The starting design was a 68-residue helical minibinder that rested its second and third helices against the target, an AMP-binding enzyme C-terminal domain-containing protein from a marine sediment metagenome. All structures and binding outcomes described here were predicted by computation, and none came from an assay.

Target sequence: MDEDGYITIVDRTKDMIIVSGYKVFSVEVDDKLNKHPAIELCSTVGLPDPDRPGSEIVKLYVLLKKGFEASEETKTDILKFAQENLAKYKVPKIIEILEELPLTSIGKVDKKLLRNK

Starting binder sequence: SRKAEFRRLSYAELKRLGDSFQRLIDRLGQEVRRLKRNGEDPSAVERRLFAAEEDLQDVIDVMAEMRQ

Co-folded model of the target and the binder:
């Protein structure tokens, strides 16, 4: 019986990106890419795909560790790392390096603010 | 790549196959997390997981070729 129509949301509150009808969990992407030596903190979001209504593209926002340049070379190196560690449909199509990442009151990256940039 | 194999399927068959790969991916992902929590080596399951994800990518690519 599905009393009140409730489902357990606690385990399903993770940000989920839909790429061509299939699930990409942003936490999984973030956790894997955060191992890159230049990344201090990163956050993955889904943006509407202008070429495919109903689908999203994967975008990665990156805060670099000190000593790394916000350059195309750094983006390319991060992209290569992503391609080596993620299936293609999960690899960010867009990488944007920021000087800071917005945080929620509990210290997590605020993905809502990132989606609205 | 399994694209040549998948191109012989209808769109509906591909959708069902992709959904099956998604379920396998979900199950293998849970197993990887369980192994890590228990301090066990997840490498064999991670390889199976990655292979299933690549198969799903091939389904996605073929379905995109068929889209009107």
């Amino acid at each position: 019986m599905d009393e009140d129509g409730y489902i357990t949301i606690v385990d399903r509150t993770k940000d989920m990106i839909i790429v061509s009808g299939y699930k990409v969990f942003s936490v999984e992407v973030d956790d894997k890419l955060n191992k890159h030596p230049a990344i201090e903190l990163c956050s993955t979001v889904g943006l509407p795909d202008p070429d495919r209504p109903g689908s999203e593209i994967v975008k990665l926002y990156v805060l670099l560790k000190k000593g790394f340049e916000a350059s195309e070379e750094t983006k390319t190196d991060i992209l290569k790392f992503a391609q080596e560690n993620l299936a293609k449909y999960k690899v960010p199509k867009i990488i944007e390096i920021l000087e800071e990442l917005p945080l929620t009151s509990i210290g997590k990256v605020d993905k809502k603010l990132l989606r609205n940039k | 790549s399994r694209k040549a194999e998948f191109r012989r399927l209808s769109y509906a068959e591909l959708k069902r196959l992709g959904d099956s790969f998604q379920r396998l991916i979900d199950r293998l992902g849970q197993e990887v997390r369980r192994l890590k929590r228990n301090g066990e080596d997840p490498s064999a399951v991670e390889r199976r997981l990655f292979a299933a994800e690549e198969d799903l990518q091939d389904v996605i690519d073929v379905m995109a070729e068929m889209r009107q």

From helix 2 of the binder, Q22 lay against target K23 and hydrogen-bonded to its backbone, while D26 formed a salt bridge with the same lysine. From helix 3, L56 and I60 packed against target Y22 and Y89, and Q57 leaned on target K88 and Y89, hydrogen-bonding to the backbone of the latter. Binder E53 paired with target K90 but lay near the like charge of target E28, and binder R67 was similarly close to target R52. Each candidate was built on the best design so far, called the template, and compared with it. Swaps always refer to binder positions.

The first candidate carried L14->I, G18->L and F50->V and was expected to be a much weaker binder. It could not be placed reliably on the target. In the template, all on the binder's side, L14 had no lasting contact, G18 grazed target Y22, and F50 brushed target L86 and A87. Leucine may have needed room that glycine left free, though the swaps were not tested separately.

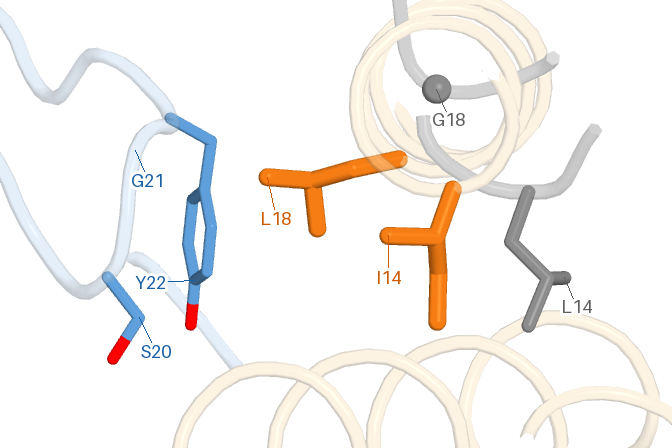
G18->L and L14->I near target S20, G21 and Y22, with old side chains in gray, new ones in orange and target residues in blue. Each close-up shows one of several predicted models, with close polar atoms joined by dashes; some don't hold up in repeat predictions, and the text doesn't count them.

With Q22->E and E53->Q, the design was far inferior by the score, and its position on the target became uncertain. Glutamate lacks the amide hydrogens with which binder Q22 could donate a bond to the backbone of target K23, and neutral glutamine cannot form a salt bridge with target K90. Either loss could have mattered.

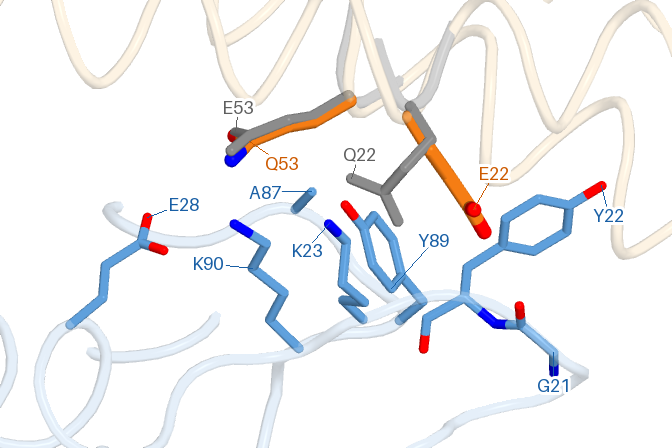
E53->Q and Q22->E overlaid on the template's pose, near target Y22, K23, E28, Y89 and K90.

Pairing D19->K with F50->M gave a design expected to be a weaker binder, again without a dependable pose. Binder D19 had only skimmed target Y22, and F50 the edge of target L86 and A87, so these contacts explained little. Adding positive charge opposite a lysine-rich surface was one possible cause.

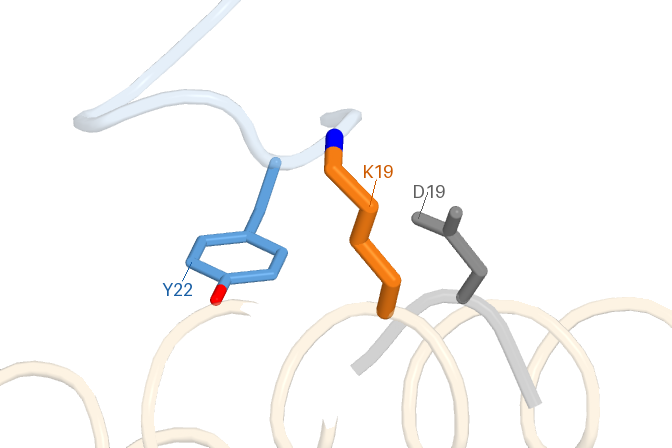
D19->K beside target Y22.

The swaps L56->E and R67->L left the next candidate far inferior by the score, with no settled binding mode. Leucine at 67 removed a positive charge near target R52, but glutamate at 56 put a carboxylate where leucine had packed against target Y22 and Y89. Burying a charge against those rings seemed the likelier problem.

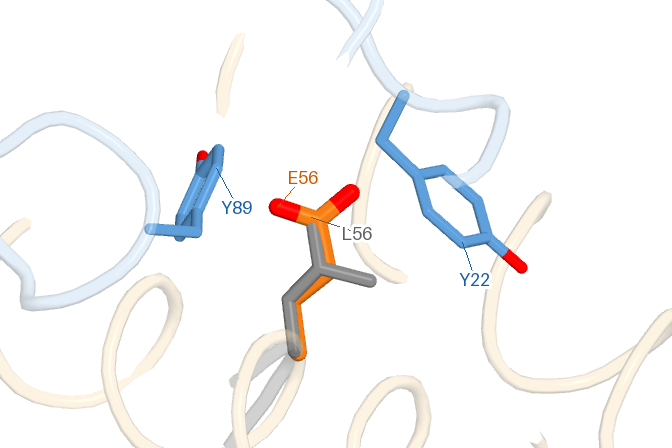
L56->E overlaid on the template's pose, with target Y22 and Y89.

A candidate combining F50->I and L56->Y was expected to be a much weaker binder, and no convincing complex was modelled. Binder F50 had been peripheral, whereas L56 sat against both target Y22 and Y89. A bulky, rigid tyrosine may not have fitted in the leucine's place.

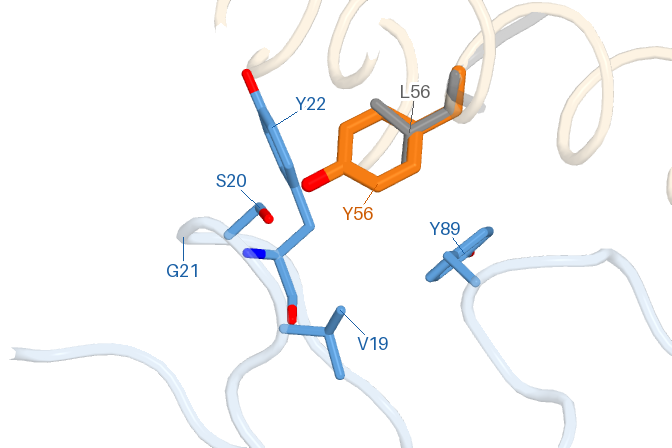
L56->Y overlaid on the template's pose, with target V19, S20, G21, Y22 and Y89.

D19->I, Q22->S and D61->G together proved far inferior by the score and yielded no trustworthy pose. Serine was probably too short to reach the backbone of target K23 as glutamine had. The other swaps removed acids that lightly touched target Y22 and K88, and glycine may also have loosened helix 3.

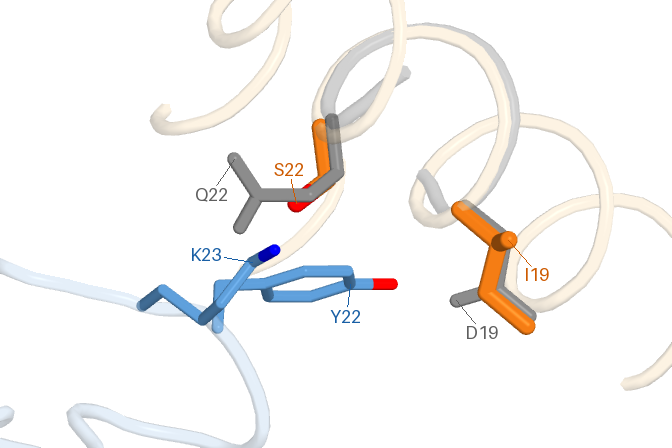
Q22->S and D19->I overlaid on the template's pose, with target Y22 and K23.

The candidate with Q30->D and A64->E was expected to be a stronger binder, and it became the template. Binder position 30 had no persistent target contact before or after. At 64, alanine had made none either, but glutamate reached target R52 and formed a salt bridge. That pairing was the most plausible source of the gain, although the extra negative charge at 30 could have contributed.

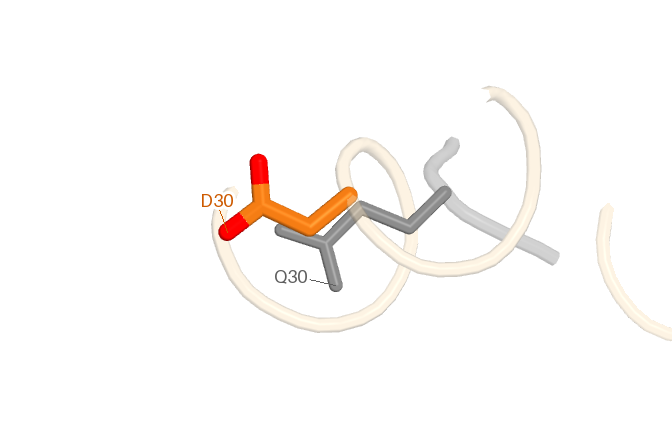
Q30->D, with no target residue near enough to be drawn.

Next came G18->N, D26->I and E64->T, a set that was far inferior by the score and could not be positioned with confidence. It removed the acids that paired with target K23 and R52, and it added a side chain where glycine had passed close to target Y22. The damage could not be assigned to any one swap.

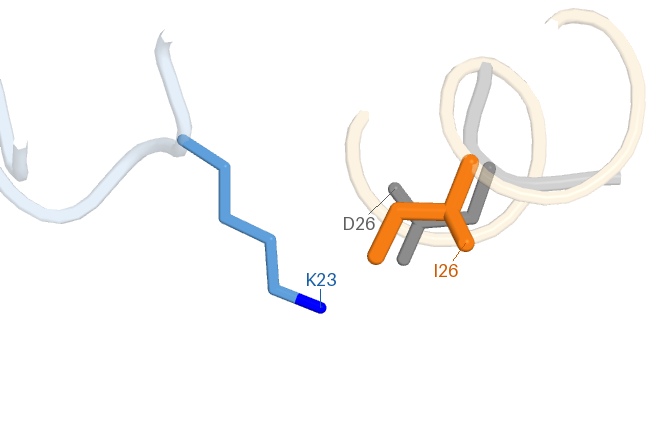
D26->I overlaid on the template's pose, with target K23.

K15->W with E64->R was expected to make a much weaker binder, and the modelled pose was unreliable. Arginine replaced the acidic partner of target R52 with a like charge. Tryptophan, meanwhile, put a large ring where binder K15 had just brushed target G21 and Y22. Their separate effects remained unknown.

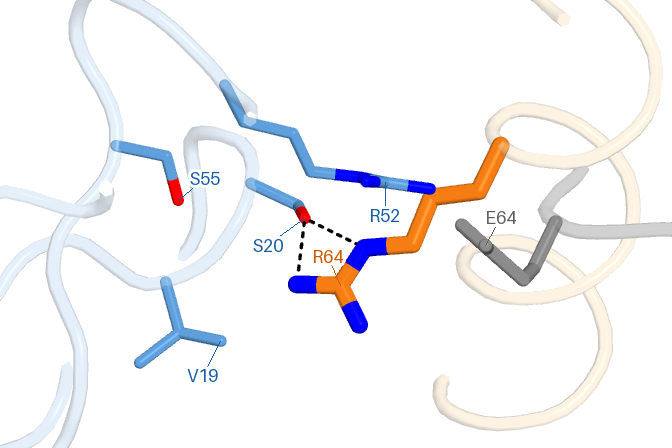
E64->R near target V19, S20, R52 and S55.

L56->V and R67->Y left the design about level by the score, and the template was kept. Valine still packed against target Y22 and Y89, suggesting that a smaller aliphatic residue could serve at 56. Tyrosine lost both the arginine's packing on target R52 and its like-charge proximity, effects that may have cancelled. Elsewhere, binder E53 gained packing on target K90, and binder I60 on target S20.

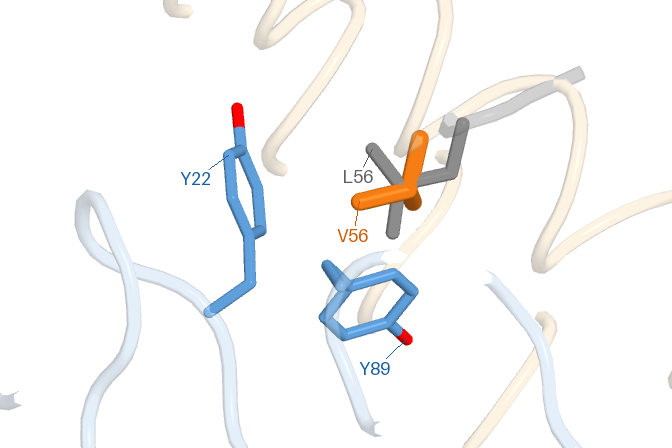
L56->V with target Y22 and Y89.

Introducing L14->W and G18->Y produced a candidate expected to be a much weaker binder, with no clear placement on the target. Both original residues had only grazed target Y22, and the aromatic replacements may have crowded it. Leucine, asparagine and tyrosine at binder position 18 had each accompanied a large decline, which suggested little room there, though none was tested alone.

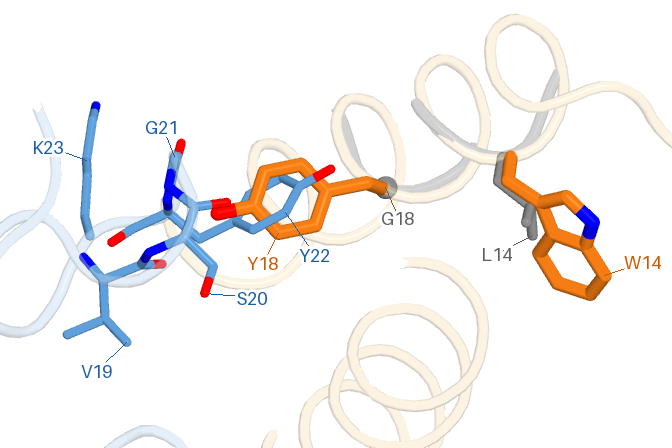
L14->W and G18->Y overlaid on the template's pose, with target V19, S20, G21, Y22 and K23.

The pair Q22->M and M63->F was inferior by the score. Methionine preserved the glutamine's packing on target Y22 and K23 but lost the hydrogen bond to the K23 backbone. Phenylalanine at 63 touched target Y22 only lightly, as methionine had. The missing bond was the clearest change, implying that packing alone was not enough at binder position 22.

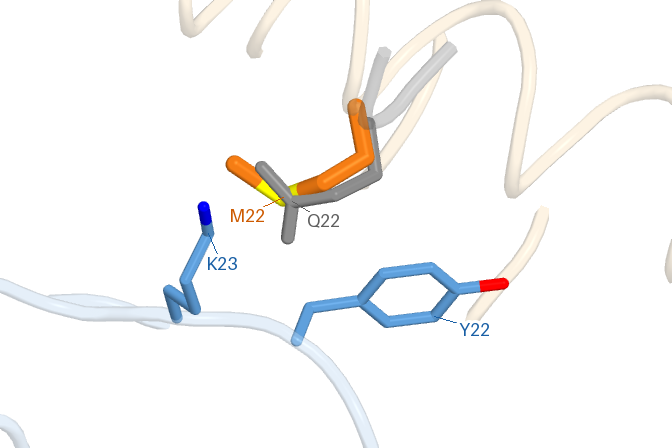
Q22->M with target Y22 and K23.

With D26->E, E53->Y and L56->Y, the design was expected to be a much weaker binder and had no well-defined pose. Position 26 kept its charge, although the longer side chain may have altered the pairing with target K23. Tyrosine at 53 gave up the salt bridge to target K90, and tyrosine at 56 again brought bulk against target Y22 and Y89.

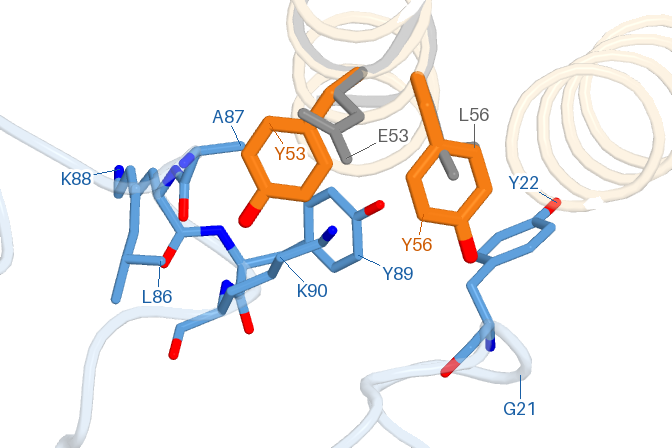
E53->Y and L56->Y overlaid on the template's pose, near target Y22, K88, Y89 and K90.

M63->K and E64->L made the candidate inferior by the score. Lysine gained a hydrogen bond to target Y22, which methionine had scarcely reached, while leucine packed against target R52 in place of the salt bridge. The new contacts apparently did not make up for the lost pairing or the added positive charge.

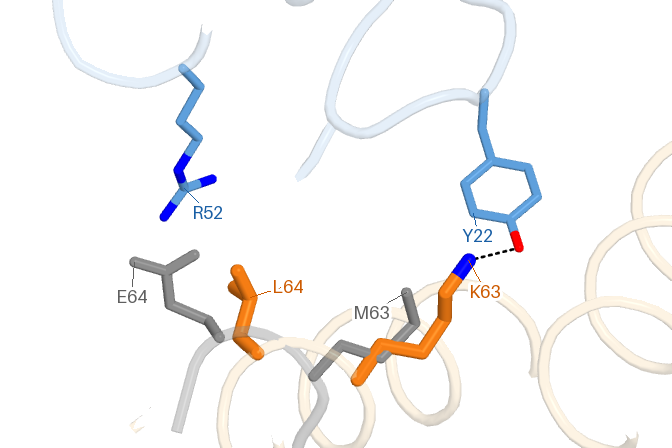
E64->L and M63->K with target Y22 and R52.

A design bearing I60->K and R67->Q was expected to be a much weaker binder, and its placement was doubtful. Binder I60 had packed against target Y22 and Y89, where a charged amine would be costly to bury. Since an earlier candidate had lost the contact between binder R67 and target R52 without a net penalty, the lysine was the stronger suspect.

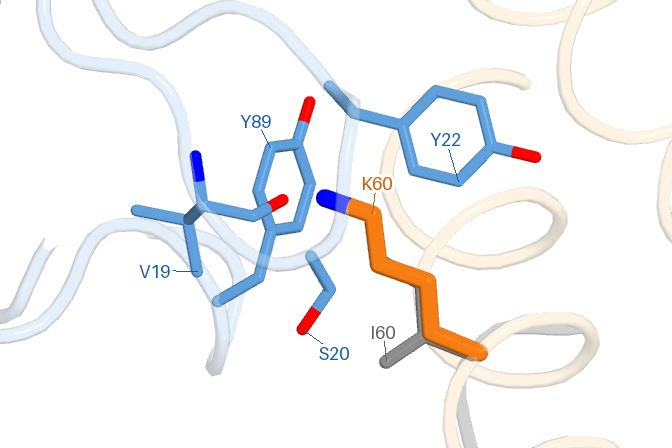
I60->K overlaid on the template's pose, with target V19, S20, Y22 and Y89.

K15->A together with R67->V was far inferior by the score. Alanine still grazed target Y22 but no longer reached target G21, and valine lost contact with target R52. These small changes did not explain so large a drop. Both substitutions tried at binder K15 had accompanied steep declines, hinting that it mattered more than its light contacts suggested.

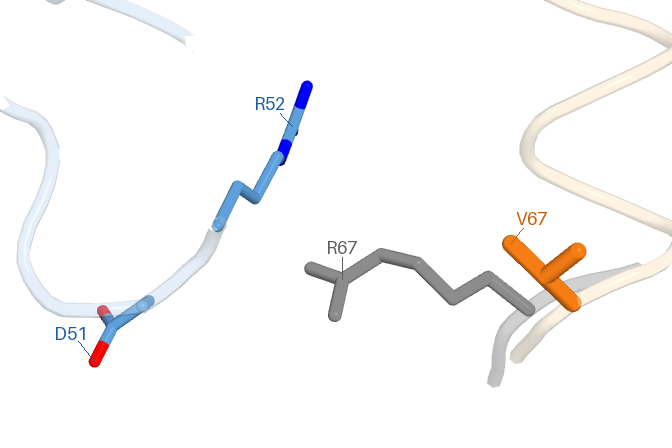
R67->V near target D51 and R52.

The candidate carrying K36->Q and Q57->S was expected to be a much stronger binder and took over as the template. Binder position 36 had no stable target contact in either form. Serine at 57 gave up the glutamine's packing on target K88 and Y89 but hydrogen-bonded to the backbone of both, where glutamine had bonded only to Y89. Binder D19 also gained hydrogen bonds to target Y22, while binder K3 came near the like charge of target K88. The shorter side chain may have let the helices settle more closely, although its effect was not separated from that of K36->Q.

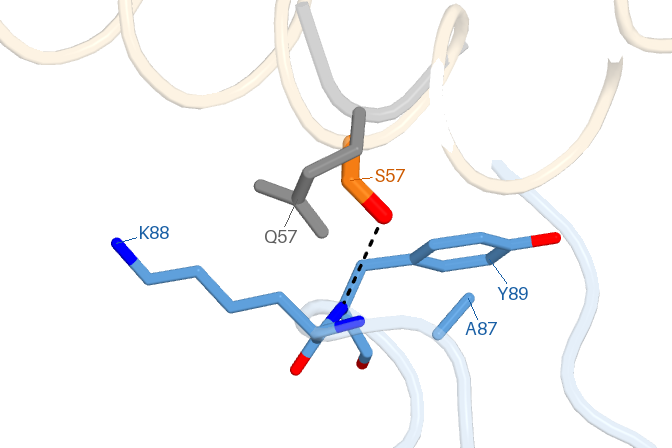
Q57->S with target A87, K88 and Y89.

Y11->D, E54->I and E64->R were together superior by the score and were carried forward. Position 11 lost a glancing contact with target R52, and position 54, which had skimmed target L86, A87 and K88, now brushed only A87. Arginine at 64 gave up the salt bridge but hydrogen-bonded to target S20 and packed on target R52, despite the like charges of R52 and target K93. Binder R67 no longer lay against target R52. E64->R had earlier appeared in a much poorer candidate, so either K15->W had caused that decline or the arginine's value depended on the surrounding swaps.

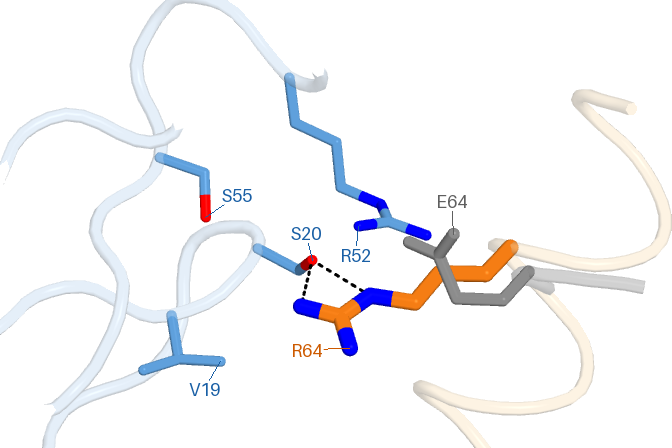
E64->R with target V19, S20, R52 and S55.

The combination of F50->M, I54->V and I60->L was expected to be a much weaker binder. Methionine packed on target A87 as well as L86, valine still brushed target A87, and leucine kept the packing on target Y22 and Y89. Binder R33 and R67 now approached target R12 and R52, respectively. Those like charges may have reflected a shifted pose, but the contacts accounted poorly for the size of the loss.

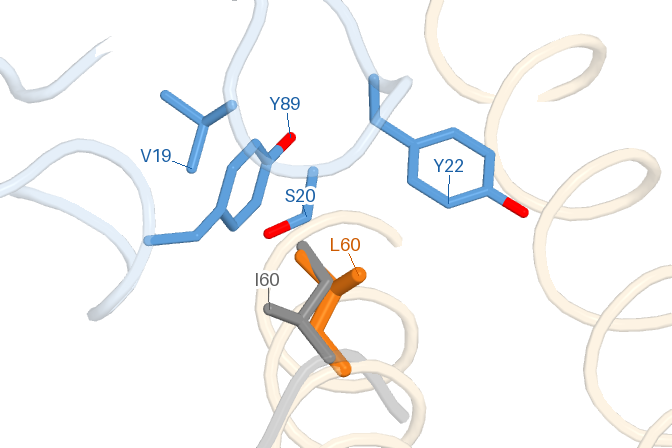
I60->L with target V19, S20, Y22 and Y89.

The best design overall thus carried Y11->D, Q30->D, K36->Q, E54->I, Q57->S and A64->R, the last by way of glutamate. It was far superior to the start by the score, and its interface was modelled with confidence. In that model, binder S57 kept its bond to the backbone of target Y89, and binder D61 packed against target K88 and formed a salt bridge with it.

Final binder sequence: SRKAEFRRLSDAELKRLGDSFQRLIDRLGDEVRRLQRNGEDPSAVERRLFAAEIDLSDVIDVMREMRQ

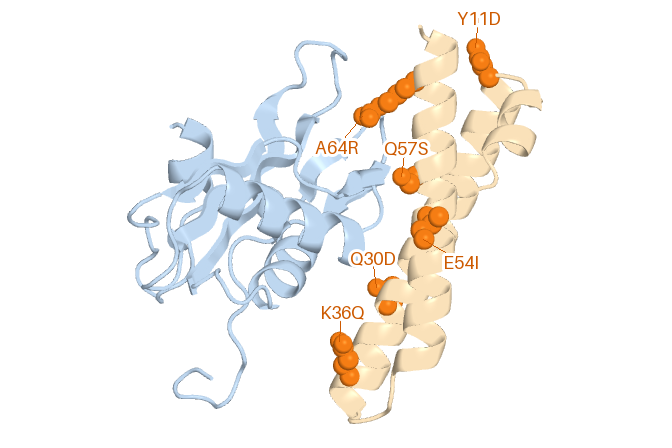
The whole final complex, with the target in pale blue, the binder in pale orange and side chains that differ from the start as orange spheres.

Taken together, and with the caveat that every candidate combined several swaps, the predictions favored aliphatic side chains against target Y22 and Y89: leucine or valine at binder position 56 and isoleucine at 60. Around them, they favored hydrogen bonds from binder Q22 to the backbone of target K23, from a small serine at 57 to the backbone of target Y89, and from binder D19 to target Y22. Acids at binder positions 26, 53 and 61 matched target K23, K90 and K88, and binder F50 covered target L86. At position 64, the favored designs had a long polar side chain, either glutamate pairing with target R52 or, in the final context, arginine reaching target S20. The predictions argued against charge at 56 or 60, tyrosine at 56, larger residues at G18, replacing K15 or Q22, and removing the acids that faced the target's lysines.